A binder at this site faces a mixed chemical problem: the target's strands present oily side chains next to charged and polar ones, with acidic loops nearby. It has to cover the oily patches without leaving polar groups buried and unpaired. The target is an ACT domain-containing protein from Tumebacillus, possibly just one domain of it, and the binder is a nanobody.

Target sequence: MTHALFICCSNPVQILGPVAMSLTQEGLSMDAMTISQREELAELHLSVTGDEDAVERFRKQLQDVRGVQLATNLSTDEQGWFISSQINEVYA

Starting binder: QVQLQESGGGLVQAGGSLRLSCVASGRISDSTTMVWFRQAPGKERKFVAAIRGGDTGYAESVKGRFTISRDNAKNTVHLQMNSLKPEDTAVYYCHSPDGRRMVSYWGKGTQVTVSS

Folding the sequences together gives this model.
């Protein structure tokens, strides 16, 4: 089952090691990752496939990593934002 | 592209209250994650509060004083800020991550200034 995870942190390089370690420990596959840096905040979007309980343990482990401000599961049921023109699923 | 617009900032004395609003150009639902961040002068941008469905989360520095809420019918998220302190002085940003598109949307921010 695929899960969308969102992580905010101050320095993404510092958390990449912990991310990789926790994925390995929990037996999760990472399908995709994007990293965006906006001034002094980095945003990581992860697409992860695996057992739901393992994903929740992974999320909690990341929340405890120094420099991580937020680690949250966005749910696989999210369709993204609806644009005012009602063009769903269209990226900006 | 989703646009987020904050309002409700201003100057307030310590101990006072403000209510921030964030209006989205897209539809907000229970599955939409909405987040408030703030950035004090010379500091990094910091998480304040988040809401998704009925679940809320707060930074320790604001627990018990700030309340995040959502009005899906008006595509609006609010941050009720009570018992304000000078250290709450910052630009407050509305934010929403889009897990499907793997991007985030940010507002332009609203200034909150708390005087002693």
């Amino acid at each position: 089952m695929t899960h969308a995870l969102f992580i905010c942190c101050s320095n993404p390089v510092q958390i990449l090691g912990p991310v990789a370690m926790s994925l390995t420990q929990e037996g999760l596959s990472m399908d995709a990752m994007t990293i965006s840096q906006r001034e002094e905040l980095a945003e990581l979007h992860l697409s992860v496939t695996g057992d739901e309980d393992a994903v929740e343990r992974f999320r909690k482990q990341l929340q405890d990593v120094r420099g991580v401000q937020l680690a949250t599961n966005l749910s696989t049921d999210e369709q993204g934002w609806f644009i005012s023109s009602q063009i769903n699923e269209v990226y900006a | 592209q989703v646009q987020l617009q904050e309002s409700g900032g201003g100057l307030v004395q310590a101990g006072g209250s403000l209510r921030l609003s964030c209006v989205a150009s897209g539809r907000i639902s229970d599955s939409t994650t909405m987040v408030w961040f703030r950035q004090a002068p010379g500091k990094e941008r910091k998480f304040v509060a988040a809401i998704r469905g009925g679940d809320t989360g707060y930074a320790e520095s604001v627990k018990g004083r700030f309340t995040i809420s959502r009005d899906n019918a008006k595509n609006t998220v609010h941050l009720q800020m009570n018992s304000l302190k000078p250290e709450d002085t910052a630009v407050y940003y509305c934010h929403s991550p889009d897990g499907r598109r793997m991007v985030s949307y940010w507002g332009k921010g609203t200034q909150v200034t708390v005087s002693s």

Every structure and binding effect described here is computed, not measured. Residues are numbered sequentially along each chain, without an antibody numbering scheme. Each trial alters the baseline, the best design so far, and substitutions are always in the binder.

## Trial 1

If S to P at position 104 were adopted, would it be worth keeping for binding purposes?

Prediction: No, binding declines. S104, in the CDR3 loop, hydrogen-bonds to target E43 and H45, whereas the variant has no reliable pose. Proline lacks the hydroxyl and constrains the backbone, and either could matter.

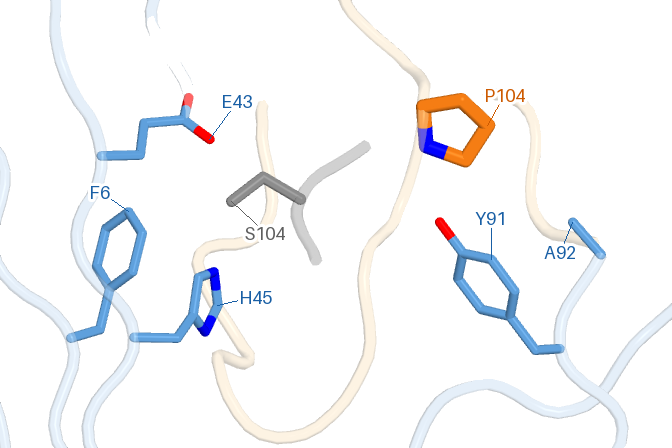
S to P at position 104, overlaid on the earlier pose near target F6, E43 and H45, with the old side chain gray, the new one orange and target residues blue. The close-ups each come from a single predicted structure, whose polar contacts are dashed; the text follows the consensus of the predictions, so the two can differ.

## Trial 2

Does the binder bind the target better with S to G at position 96?

Prediction: No, worse. S96 in CDR3 rests against target W81 and hydrogen-bonds to it. With glycine, the complex cannot be placed with confidence, perhaps because that side chain is gone or the loop is more flexible.

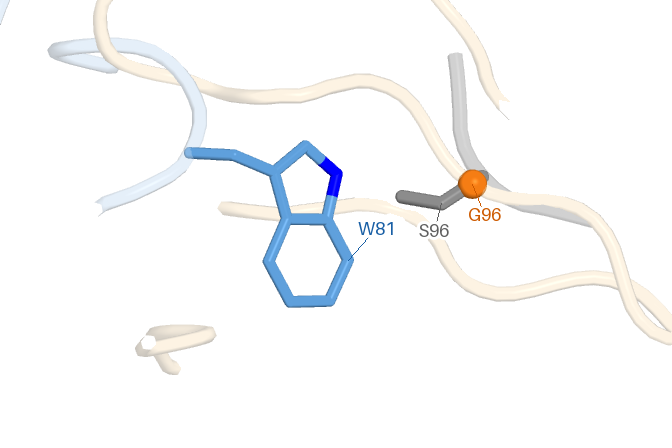
S to G at position 96, overlaid on the earlier pose beside target W81.

## Trial 3

What do G to A at position 26, M to F at position 34 and S to V at position 104 do to the interaction?

Prediction: They loosen it. In CDR1, G26 grazes target W81 and M34 lies against it. Valine cannot reproduce the side-chain hydrogen bonds of S104 to target E43 and H45, but with no dependable pose and several substitutions, the cause stays open.

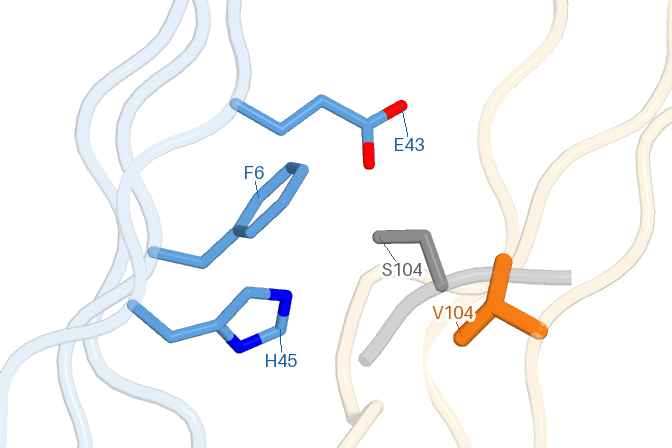
S to V at position 104, overlaid on the earlier pose near target F6, E43 and H45.

## Trial 4

Would T to D at position 32 and M to F at position 102 be worth keeping?

Prediction: No, binding declines. T32 in CDR1 touches target W81, while M102 in CDR3 spreads across target A32, M33, T34, H45 and L46. The variant's pose is uncertain. A charge beside tryptophan or a rigid ring replacing flexible methionine could each fit poorly.

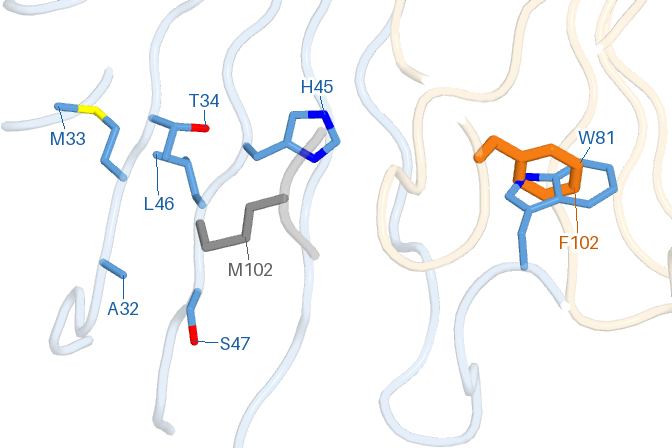
M to F at position 102, overlaid on the earlier pose near target A32, M33, T34 and H45.

## Trial 5

Is binding better with S to R at position 31, A to L at position 50 and R to K at position 52?

Prediction: Yes, better. Positions 31 in CDR1 and 50 in CDR2 previously make no steady contact. Now R31 reaches target D77, and L50 meets target L70. K52 keeps arginine's hydrogen bond to the target N73 backbone, adds one to T72 and touches D77.

Positive charge near an acid and leucine against leucine are both plausible gains, though neither is isolated. All three substitutions enter the baseline.

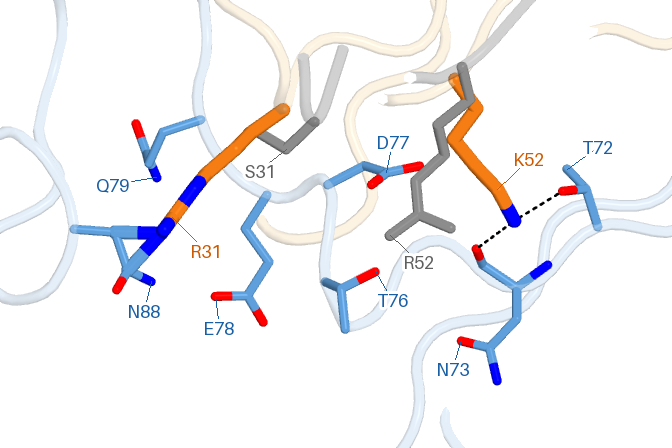
R to K at position 52 and S to R at position 31, near target T72, N73 and D77.

## Trial 6

What do I to F at position 28, P to L at position 97 and R to T at position 100 do to the interaction?

Prediction: They loosen it greatly. I28 and R100 have no steady contact in this baseline, but P97 in CDR3 sits against target F6 and L74. No convincing pose emerges. Losing proline's compact, loop-shaping ring is a possible cause.

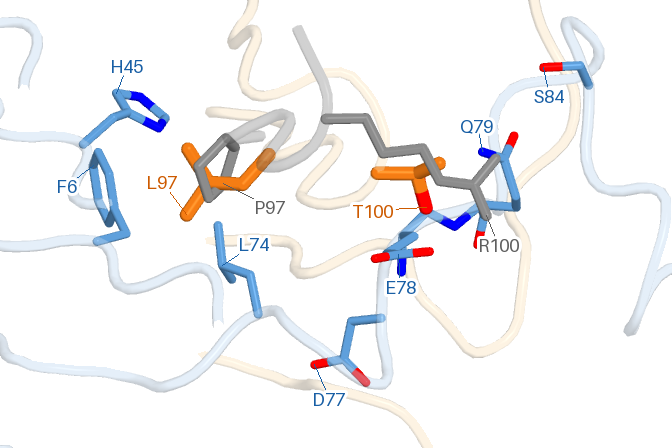
P to L at position 97 and R to T at position 100, overlaid on the earlier pose near target F6, H45 and L74.

## Trial 7

Would M to V at position 34 be worth keeping?

Prediction: Not especially; binding barely changes. M34 no longer holds a steady contact in this baseline, and valine makes none either, although the pose shifts. The position seems to tolerate a smaller hydrophobic residue. The baseline keeps methionine.

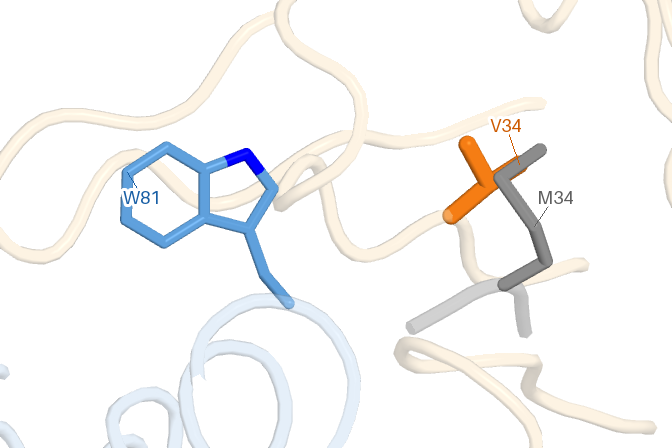
M to V at position 34, shown with target W81.

## Trial 8

Is binding better with K to F at position 52 and R to N at position 101?

Prediction: No, worse. K52 hydrogen-bonds to target T72 and the N73 backbone and touches D77, while R101 in CDR3 has no steady partner. The variant cannot be placed reliably. Phenylalanine offers neither a side-chain donor nor a charge, making it the likelier cause.

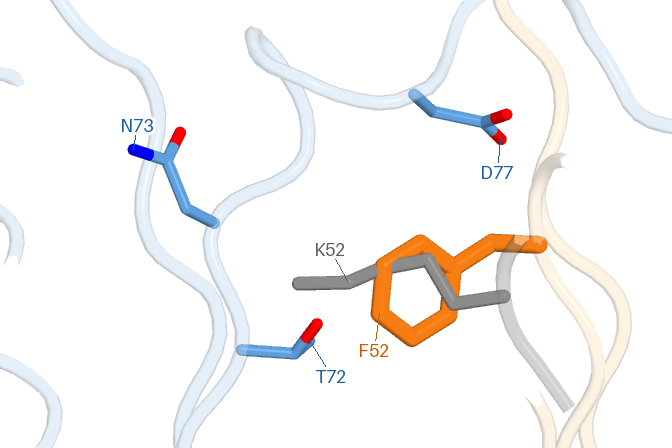
K to F at position 52, near target T72, N73 and D77.

## Trial 9

What does Y to I at position 58 do to the interaction?

Prediction: It tightens the interaction. Neither residue at this CDR2 position touches the target steadily, so direct contacts do not explain the gain. The pose shifts, which suggests an indirect effect. I58 joins the baseline.

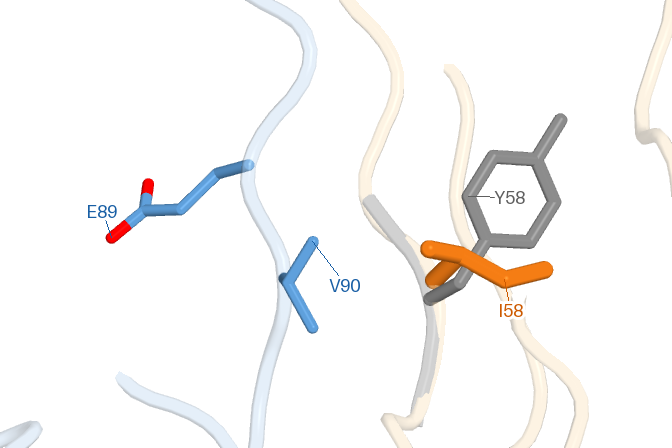
Y to I at position 58, with the old binder overlaid on the new pose near target E89 and V90.

## Trial 10

Would D to S at position 55, H to L at position 95 and G to D at position 99 be worth keeping?

Prediction: Yes, binding improves. D55 in CDR2 has no steady partner, whereas S55 hydrogen-bonds to the backbone of target E78 and Q79. In CDR3, L95 gives up histidine's hydrogen bond to target E43 but stays against F6. D99 presses on target A4 and L74, which glycine only brushes. The pose shifts, and binder R45 gains contact with target R38.

A neutral hydroxyl plausibly suits the acidic loop, and leucine the aromatic F6, but credit belongs to the set. All three are carried forward.

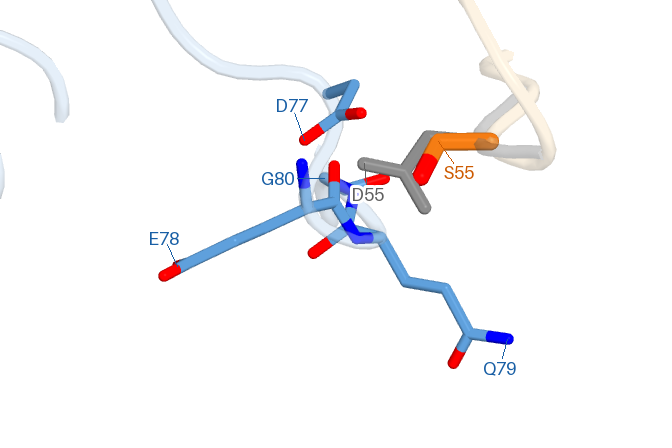
D to S at position 55, with the old binder overlaid on the new pose near target D77, E78 and Q79.

## Trial 11

Is binding better with L to V at position 50, S to R at position 55 and M to F at position 102?

Prediction: No, worse. L50 contacts target L70 and F82, but the shorter valine hardly reaches L70. R55 trades serine's backbone hydrogen bonds for contact with target W81 and a salt bridge to E89. F102 reaches target S47 but loses M33, L46 and the backbone hydrogen bond to T34.

As the pose shifts, binder K52 also loses its bond to target T72. The new contacts apparently do not repay these losses.

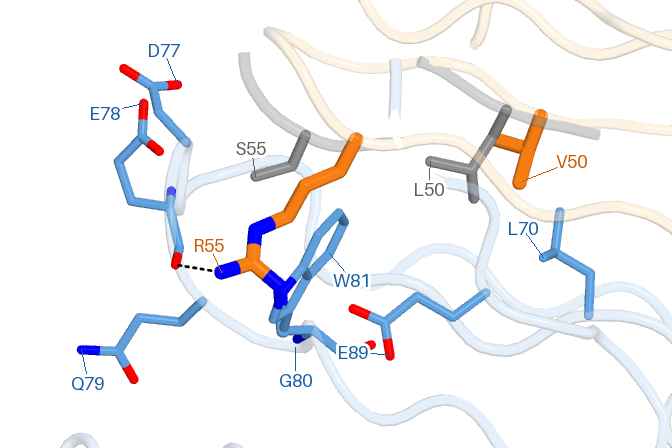
S to R at position 55 and L to V at position 50, near target L70, Q79, W81 and E89.

## Trial 12

What do T to N at position 33 and S to E at position 55 do to the interaction?

Prediction: They loosen it. N33 in CDR1 touches target L74 as threonine does, but E55 loses serine's hold on target E78 and Q79, and the pose shifts. Like the original aspartate, glutamate finds no steady partner, suggesting that negative charge fits poorly here.

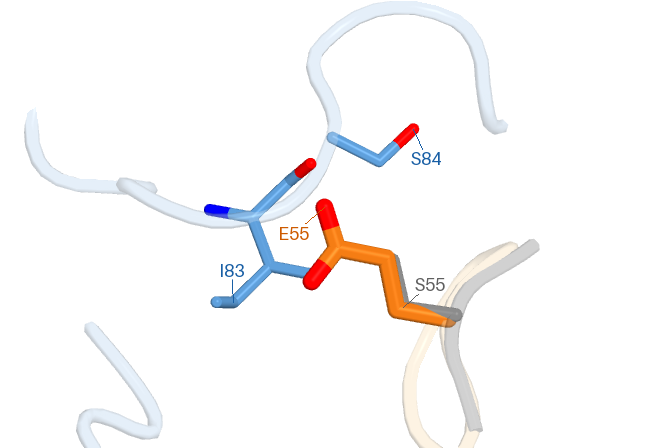
S to E at position 55, with the old binder overlaid on the new pose near target I83 and S84.

## Trial 13

Would R to H at position 31 and S to G at position 104 be worth keeping?

Prediction: No, binding declines sharply. In the baseline, R31 forms a salt bridge with target D77, and S104 bonds to target E43 and H45. The variant has no trustworthy pose. Histidine is usually neutral and glycine has no hydroxyl, so both positions may suffer.

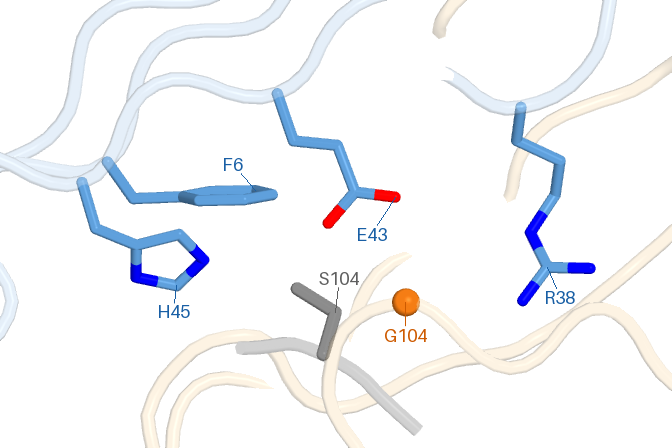
S to G at position 104, overlaid on the earlier pose near target E43 and H45.

## Trial 14

Is binding better with R to K at position 31, I to V at position 58 and M to H at position 102?

Prediction: No, about the same. K31 loses the salt bridge to target D77, and V58, like isoleucine, only skims the target. H102 covers fewer residues than methionine but hydrogen-bonds to target T34 and lies against H45. Elsewhere, binder S104 loses its bond to target H45, while binder V35 and K52 gain contact with target L70 and Q79, respectively.

Gains may offset losses, and the salt bridge appears dispensable. The baseline stands.

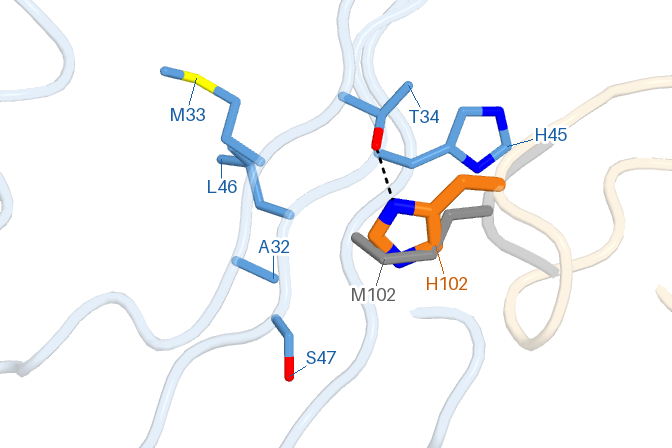
M to H at position 102, near target A32, T34 and H45.

## Trial 15

What do G to V at position 57 and D to R at position 98 do to the interaction?

Prediction: They loosen it greatly. G57 in CDR2 brushes target F82, and valine makes no steady contact. In CDR3, D98 grazes target H45, and arginine grazes H45 and L74.

The damage seems indirect: the pose shifts, and binder K52 and M102 lose their hydrogen bonds to target T72 and T34, respectively. Either replacing glycine or reversing a charge could reshape a loop.

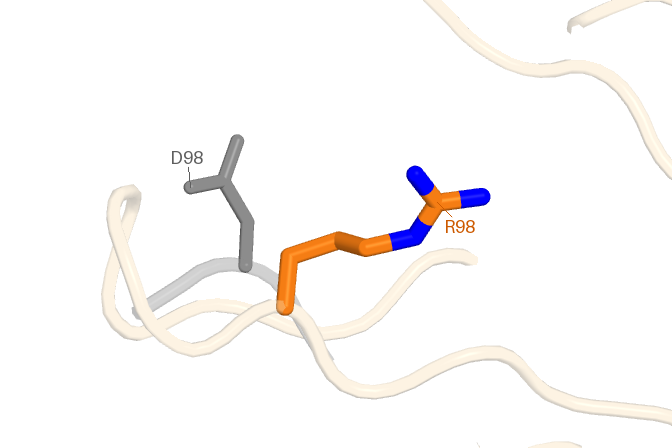
D to R at position 98, with no target residue close enough to be drawn.

## Trial 16

Would T to E at position 56, P to Y at position 97 and S to Y at position 104 be worth keeping?

Prediction: No, binding declines steeply. T56 in CDR2 only skims target G80, but P97 fits against target F6 and L74, and S104 bonds to target E43 and H45. The variant's placement is unresolved. Tyrosine may be too bulky at either CDR3 position, and its hydroxyl lies much farther out than serine's.

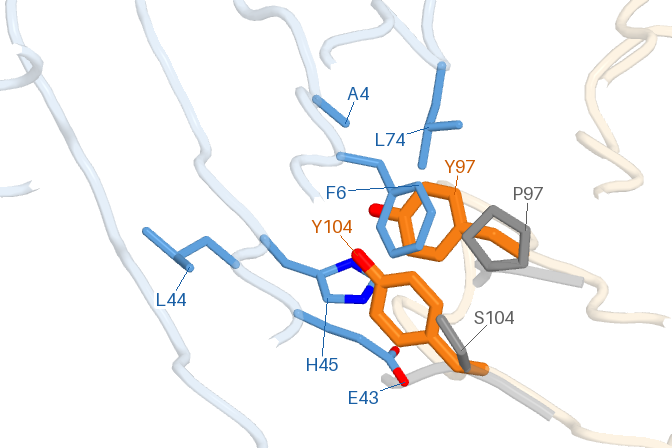
S to Y at position 104 and P to Y at position 97, overlaid on the earlier pose near target F6, E43, H45 and L74.

## Trial 17

Is binding better with D to S at position 30 and G to L at position 53?

Prediction: Yes, better. Position 30 in CDR1 has no steady contact either way. In CDR2, L53 rests against target D77, which glycine scarcely reaches. Added packing may help, as may less negative charge facing an acidic target. Both substitutions are kept.

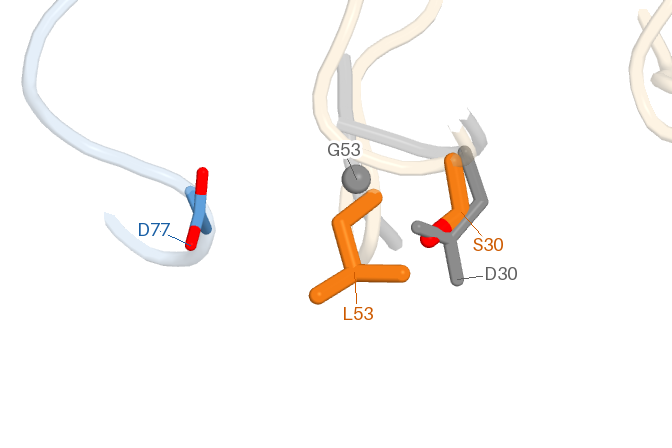
G to L at position 53 and D to S at position 30, shown with target D77.

## What the target wants

The best design combines the substitutions of trials 5, 9, 10 and 17. It is predicted to bind far better than the starting nanobody, with a confidently modelled interface.

Final binder: QVQLQESGGGLVQAGGSLRLSCVASGRISSRTTMVWFRQAPGKERKFVALIKLGSTGIAESVKGRFTISRDNAKNTVHLQMNSLKPEDTAVYYCLSPDDRRMVSYWGKGTQVTVSS

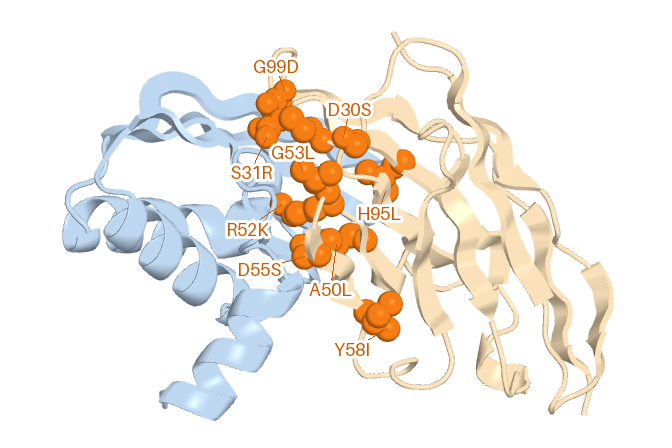
The final complex, with the target pale blue, the binder pale orange and side chains that differ from the start as orange spheres.

The predictions favor hydrophobic cover for the target's oily residues: binder L95 and P97 on F6, F47 and L50 on L70, and F37 and W106 on L41. Binder M102 spans the target strands around M33 and H45 and bonds to T34 through its backbone. Histidine there is tolerated in one combination, while both phenylalanine variants fare worse.

They also favor well-placed hydrogen-bonding groups: binder S104 for target E43 and H45, K52 for T72 and N73, and a small, neutral S55, which ends up bonded to the target D77 backbone. Binder L53 packs on that same aspartate. Isoleucine is preferred to tyrosine at position 58, for reasons the contacts leave unclear.

The predictions argue against replacing binder S104 or P97, glycine at 96, phenylalanine at 52, long charged residues at 55, and valine at 57 paired with arginine at 98. Most of these warnings come from combined substitutions; only proline at 104 and glycine at 96 are predicted to weaken binding on their own.